# Fitting a helical minibinder to an LptE family protein

The surface our binder covers has two characters. Exposed strands and a neighbouring helix carry acidic side chains, while hydrophobic patches lie along the strands and near the ends of the chain. It belongs to an LptE family protein from candidate-phyla bacteria, and against it we lay a 75-residue minibinder with two helices.

The target: MSGMKRRNLVLIILISLLSCCGYSARSLLPSYMKVVRIQFFENRTLQPLLGEMFTDCLKTSFIKERMTITSTGDADLEIEGKVLDYKREPYTYTGEQTITVYRMSLRVSIRVLDLAKNKVFFEREVSDYVDQPAEEDEELWIPKMCQEVADRTVQEIVTHW

The starting binder: MRRLRRIFRGLRRMFEGLHRMRKRLQRQEVILKVAGRLTRRMARRFKRMGRRYRRMERIVLRMMISLRFIMHRLQ

The predicted pose of the binder on its target:
């Protein structure tokens, strides 16, 4: 079995070259990438500016996945939603007196409309978190949390099919 | 078509596994940092591994997107 390493190496190389069909299929991604119109997210939390920040993070997340963001009428998907809940809770301690890590969580509601079919494609709540060293400023970690949840949101949308 | 759906589910499981591992890595880095045991060399290694996991997550996600479009065409 192991005495045929050259033939196995050739087969592995051929399989690797065939896997580059995903590389050749990159021309398919632009033609099937969805054009997305993102509505401004309503902020239902006491933390200011989360609506604006999450909306921007969501746009960034879609752009990272090679989708197109538009504000005009020609879109495949329309996304709307709300920032429902922001929590910053102690997660670990050094002794009972000193918090060492906060867990920062954001929960959002997302509705995705398939504009071609005029129906809801995806509707659910998405949440995720980041773990913040307590010694660092909350304000520096809010954008990190928002981006994490936005990335999760896009992942949930595109894997829903 | 059934084979493609099975591959899609496998890719989804792989994505979720990568996501969980990245969260564990970030948590471990933070735990070591607050315990005062995180050197600069270790912090760079954690950041590098975090970038690798995020890259792998994106690769798997793009494979899922491509497969989804192929499955849609074949329906």
């Amino acid at each position: 079995m192991s005495g045929m390493k050259r033939r196995n190496l050739v087969l592995i190389i051929l399989i690797s070259l065939l896997s580059c069909c995903g590389y050749s299929a990159r021309s398919l991604l632009p033609s099937y990438m969805k054009v997305v119109r993102i509505q401004f997210f309503e902020n239902r939390t006491l933390q200011p500016l989360l609506g604006e920040m999450f909306t921007d993070c969501l746009k960034t997340s879609f752009i990272k996945e090679r989708m197109t963001i538009t504000s005009t009428g020609d879109a495949d998907l329309e996304i709307e939603g709300k920032v429902l809940d922001y929590k910053r809770e102690p997660y670990t301690y050094t002794g009972e007196q000193t918090i060492t890590v906060y867990r920062m969580s954001l929960r959002v509601s997302i509705r995705v409309l398939d504009l071609a079919k005029n129906k809801v494609f995806f509707e659910r709540e998405v949440s995720d978190y980041v773990d913040q060293p307590a010694e660092e400023d909350e304000e520096l970690w809010i954008p990190k949390m928002c981006q994490e949840v936005a990335d999760r949101t896009v992942q949930e949308i595109v894997t829903h099919w | 078509m059934r084979r493609l759906r099975r591959i899609f589910r496998g890719l989804r499981r792989m994505f979720e596994g990568l996501h969980r591992m990245r969260k564990r890595l970030q948590r471990q880095e933070v735990i070591l940092k607050v315990a005062g045991r995180l050197t600069r060399r270790m912090a760079r290694r954690f950041k590098r591994m975090g970038r690798r996991y995020r890259r792998m997550e994106r690769i798997v996600l793009r494979m899922m997107i491509s497969l989804r479009f192929i499955m849609h065409r074949l329906q």

Every structure and every change in binding here comes from a computational model, not from measurement. A script chooses the substitutions, and each round is compared with the current lead, initially the starting binder.

## Round 1: R22K + Q26G + L61V

With R22K + Q26G + L61V, predicted affinity falls sharply. In the lead, binder R22 forms a salt bridge with target E148, Q26 hydrogen-bonds to the backbone of target D131, and L61 rests against target Q155 and V158. Shorter side chains may weaken these contacts, but the model cannot place the variant reliably, so we cannot say which matters.

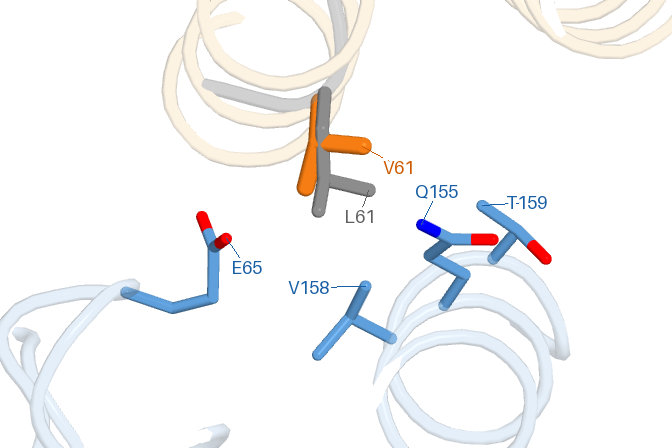
L61V near target Q155 and V158, with the variant laid onto the earlier pose; close-ups show old side chains in gray, new ones in orange and target residues in blue. Here and below, any dashes link polar atoms that lie close in one sampled model; a bond that most other predictions lack is treated as absent in the text.

## Round 2: R68E + R73M

R68E + R73M comes out behind in the prediction. Binder position 68, in the second helix, still touches target W161, and its hydrogen bond moves from the backbone of target V158 to that of W161. Position 73 makes no lasting contact either way. Removing positive charge may be unhelpful against this acidic surface.

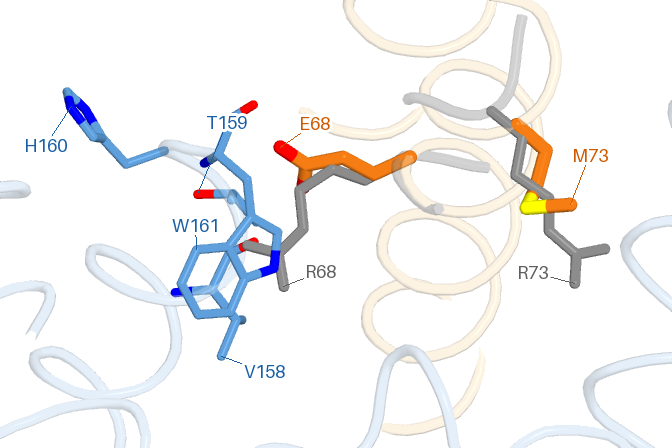
R68E + R73M with target V158 through W161, the old binder laid onto the new pose.

## Round 3: F8Y + R58Y + L61S

The F8Y + R58Y + L61S variant is predicted to bind more weakly. Binder Y8 gains a hydrogen bond to the backbone of target T159. However, position 58 gives up its salt bridge to target E65 and its hold on target K64, and the small S61 only grazes target Q155. Those second-helix losses plausibly outweigh the gain.

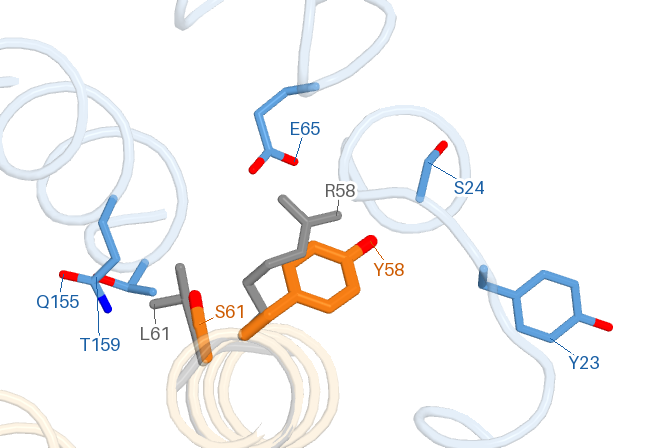
R58Y and L61S near target E65 and Q155, the old binder laid onto the new pose.

## Round 4: H19S + S66Q

H19S + S66Q is far inferior by the score. In the lead, binder H19 hydrogen-bonds to target D128, while S66 just brushes target L29. Glutamine might crowd that spot, but with no dependable pose for the variant, the cause stays open.

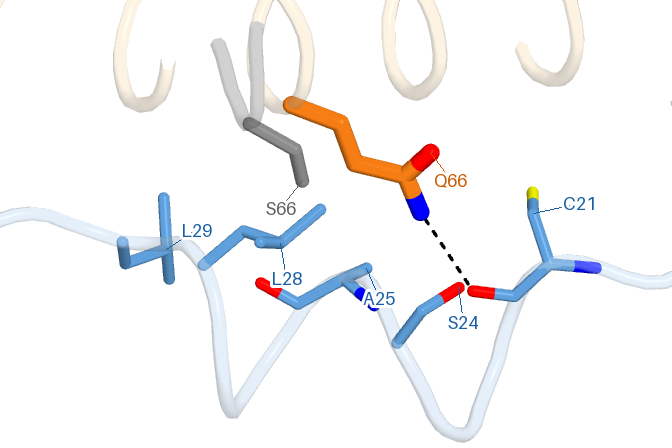
S66Q beside target A25, L28 and L29.

## Round 5: F15G

For F15G, predicted affinity rises, and we have a new lead. The first helix loses a phenylalanine that leaned on target Q155, and glycine makes no steady contact in its place. Elsewhere, binder F69 now packs against target L28. Glycine usually destabilizes a helix, but removing the bulky ring may let the binder settle more comfortably.

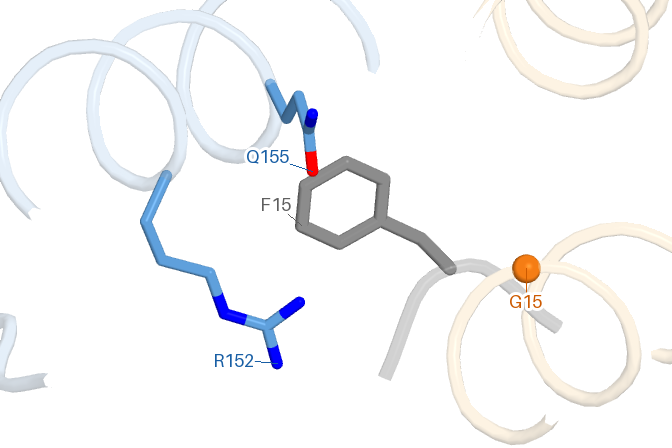
F15G opposite target R152 and Q155.

## Round 6: K33M + R58K + M71Q

K33M + R58K + M71Q lands far behind in the prediction. Neutral methionine at binder position 33 cannot keep the salt bridge to target E136. Binder K58 still pairs with target E65 but drops the hydrogen bond to the target's K64 backbone. Binder Q71 reaches target W161, apparently too little to offset these losses and that of binder V34's contact with target V101.

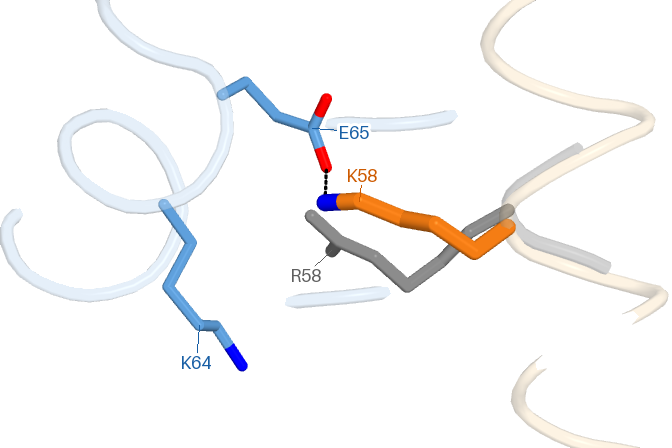
R58K beside target K64 and E65.

## Round 7: I7H + L61K

With I7H + L61K, the design is predicted to bind much more weakly. Binder position 7 loses only glancing contacts. The new K61 forms a salt bridge with target E65, while binder R58 loses both that partner and its bond to the target's K64 backbone. The lysine may simply compete with its neighbour for the same acid.

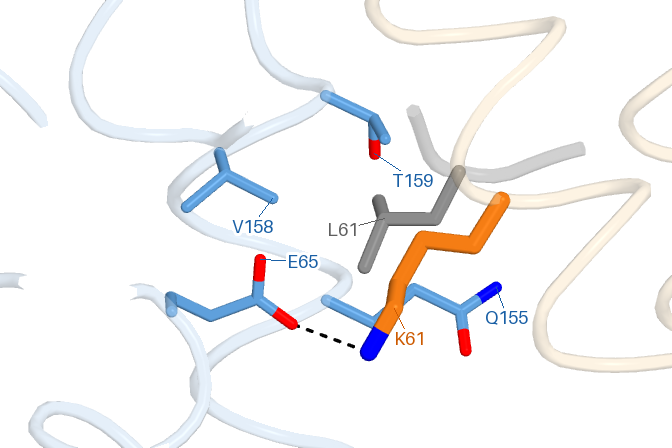
L61K among target E65, Q155 and V158.

## Round 8: R5N + K23R + L61I

Predicted affinity drops steeply with R5N + K23R + L61I. Binder position 5 stays off the interface, R23 keeps the salt bridges to target D128 and E148, and I61 still touches target Q155. Those contacts explain little. Elsewhere, packing on target Y91, V101 and L29 disappears as new contacts form, which suggests a shifted fit.

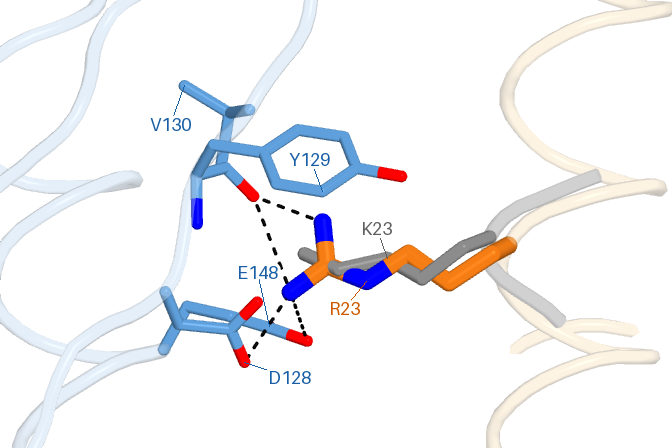
K23R with target D128, Y129 and E148.

## Round 9: R3I + K33R

By the score, R3I + K33R is greatly inferior. In the lead, binder R3 touches target M4 and sits near the like-charged target R7, while binder K33 pairs with target E136. Relieving repulsion and conserving a charge both sound harmless, yet no reliable pose emerges, and the old contacts do not tell us why.

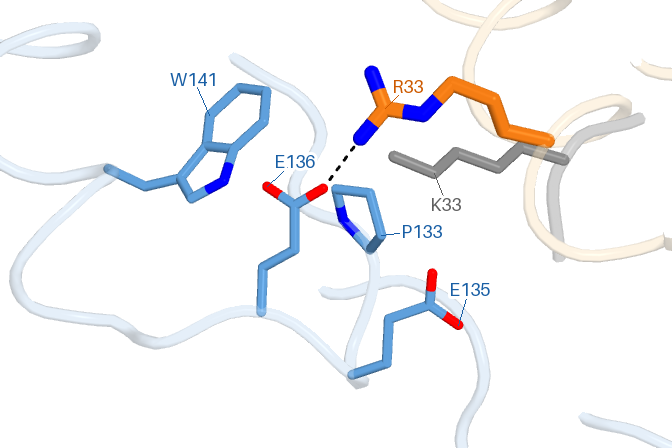
K33R near target P133, E135 and E136.

## Round 10: R5K + S66G + L67K

R5K + S66G + L67K finishes behind the current lead in the prediction. Binder L67 had packed on target I15, a hydrophobic partner poorly suited to a charged lysine. None of the new residues holds a steady contact, and binder R58 lets go of target K64 and E65. Either loss could contribute.

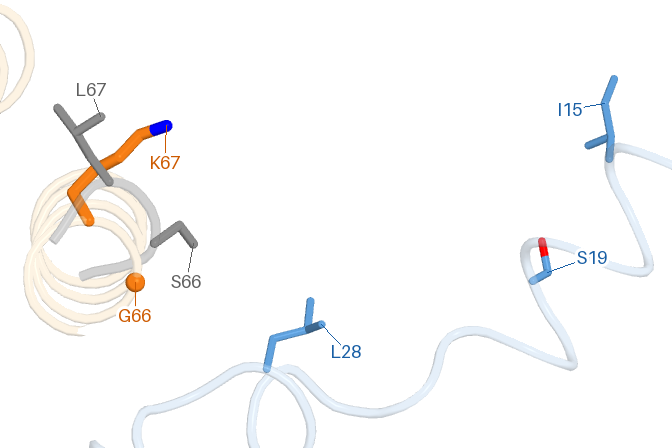
S66G and L67K facing target I15, S19 and L28.

## Round 11: R58M + M64D

The R58M + M64D design is predicted to bind far more weakly. Methionine cannot reproduce binder R58's salt bridge to target E65, and aspartate puts a charge where binder M64 lay against target T159. Both are plausible costs, though the variant's placement is too uncertain to check.

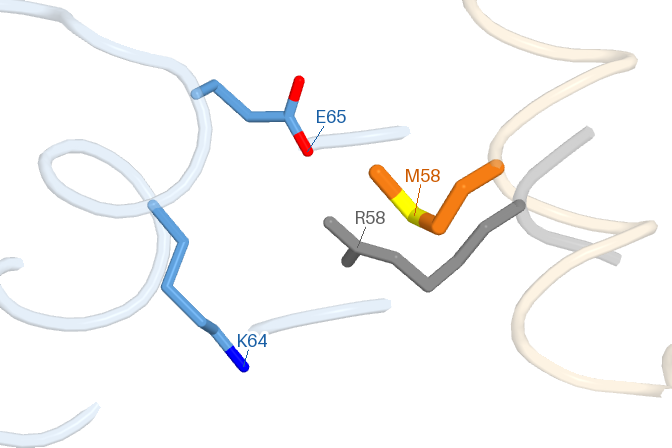
R58M next to target K64 and E65.

## Round 12: K33H

K33H leaves predicted affinity essentially unchanged, so the current lead stays. This first-helix position trades its salt bridge with target E136 for packing on target P133 and a hydrogen bond to target E135. That salt bridge therefore looks replaceable.

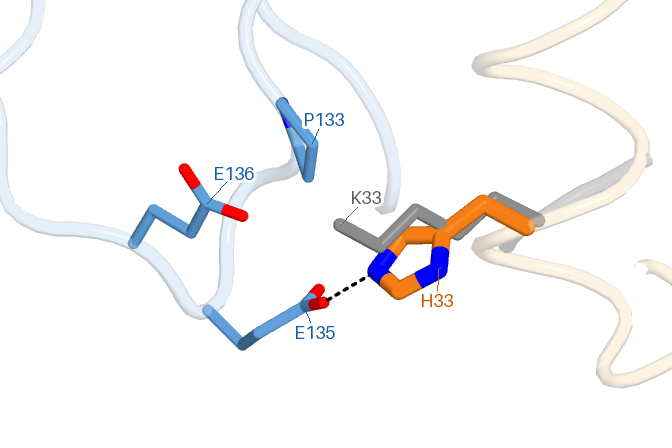
K33H beside target P133, E135 and E136.

## Round 13: Q26N + V30I

Q26N + V30I is superior by the score and becomes the current lead. Binder position 26 has no steady contact before or after. The larger I30 keeps target V101 and P133 and also reaches target D131, with which binder R27 now forms a salt bridge. Binder V34 loses some packing. A fuller fit at position 30 is the likely benefit, though the substitutions are not tested separately.

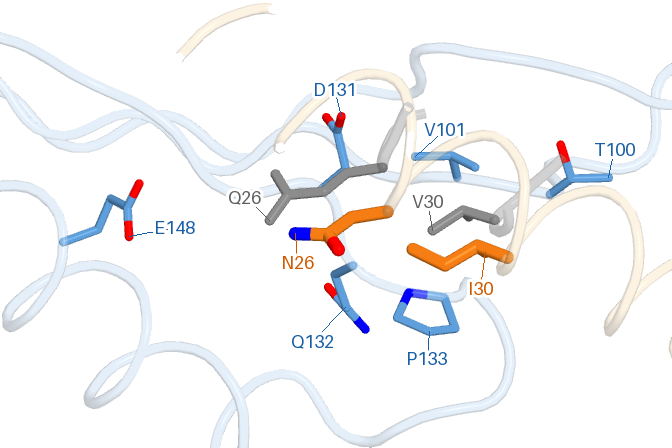
V30I and Q26N with target V101, D131, P133 and E148.

## Round 14: R68K

R68K comes out about level in the prediction and is not kept. Lysine at binder position 68 gives up arginine's hydrogen bonds to target Y32 and the backbone of target V158 and H160, but still lies against target W161. Binder R62 gains a salt bridge with target E65. Perhaps a long, positive side chain is enough here.

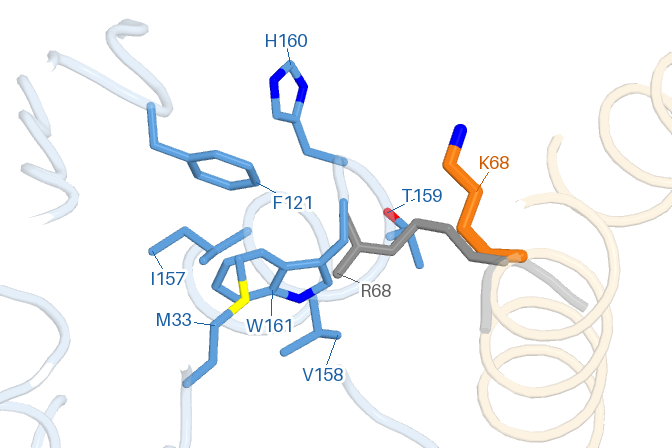
R68K near target V158, H160 and W161.

## Round 15: L67M

With L67M, the design is predicted to bind about as tightly as before, and the lead stands. Binder L67 has no steady partner in this lead, whereas flexible methionine reaches target I15. An added contact need not bring a predicted gain.

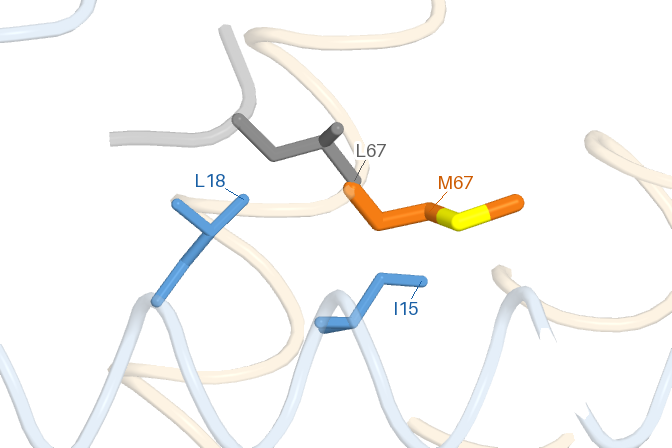
L67M facing target I15 and L18.

## Round 16: I30V + L61R

I30V + L61R brings a large fall in predicted affinity. Back at valine, binder position 30 loses target D131, as does binder R27. Binder R61 gains a salt bridge with target E65, but binder R62 now sits near the like-charged target R66. The setback exceeds the gain in round 13, hinting that arginine at 61 carries its own cost.

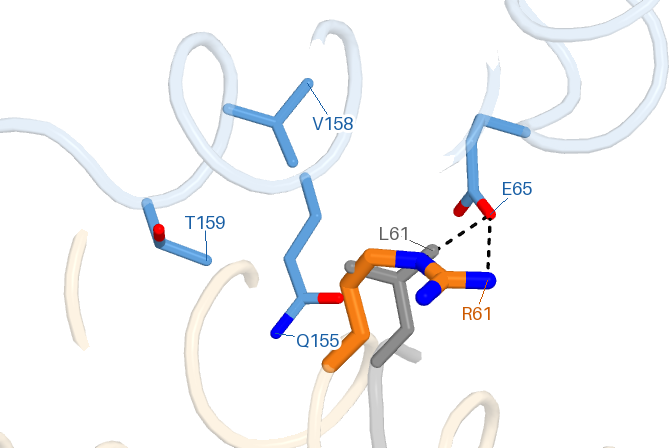
L61R among target E65, Q155 and V158.

## Round 17: R12K + H19T + V34S

R12K + H19T + V34S is predicted to bind more tightly and takes the lead. Binder K12 keeps the salt bridge to target E156 but loses the bond to the target's T159 backbone. Binder T19 gives up target D128, and S34 still touches target T100. Binder I31 newly packs on target T92. Smaller side chains may ease the first helix into place, but the contacts single out no cause.

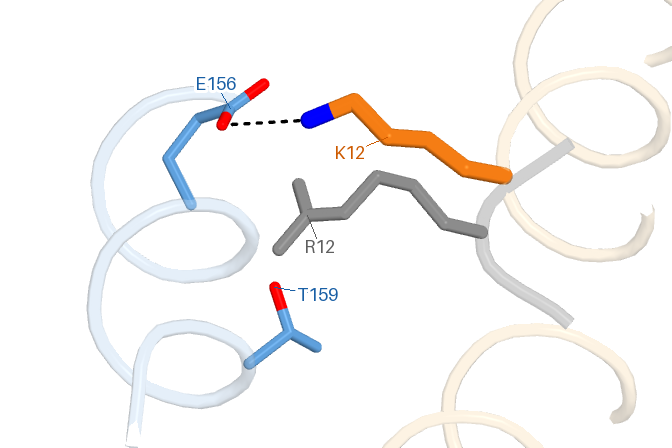
R12K beside target E156 and T159.

## What this target wants

The best design carries R12K + F15G + H19T + Q26N + V30I + V34S. It comes out far ahead of the start in the prediction, with a confidently modelled interface.

Its sequence: MRRLRRIFRGLKRMGEGLTRMRKRLNRQEIILKSAGRLTRRMARRFKRMGRRYRRMERIVLRMMISLRFIMHRLQ

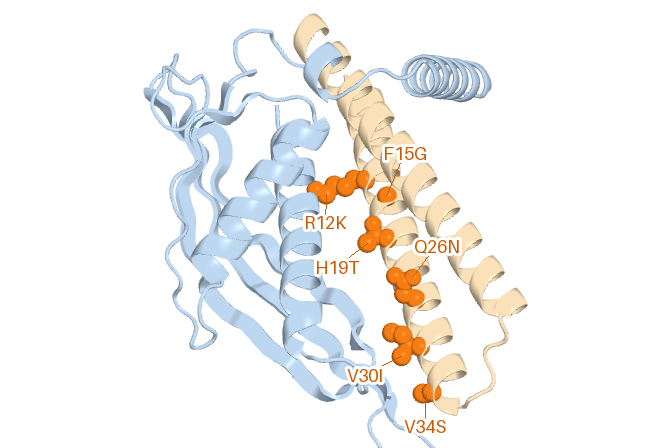
The whole final complex, target pale blue and binder pale orange, with side chains that differ from the start as orange spheres.

Along the first helix, the predictions favor positive side chains facing the target's acids: binder K12 to E156, R22 to E148, K23 to D128 and E148, and R27 to D131. Binder E16 supplies the opposite pairing, with target R152. They also favor isoleucine at binder position 30, against target V101 and P133, and glycine over phenylalanine at 15, the only gain traced to a single substitution.

The second helix contributes mostly hydrophobic packing: binder L61 on target Q155, M64 on T159, M63 and L67 on I15, and I65 and F69 around L28. At binder position 68, arginine or lysine suits target W161.

The predictions discourage negative charge at binder positions 64 and 68, lysine at 67, and replacing R58 or L61. Those warnings are provisional, since each comes from combined substitutions. Throughout, they favor the fit of both helices together over any single added contact.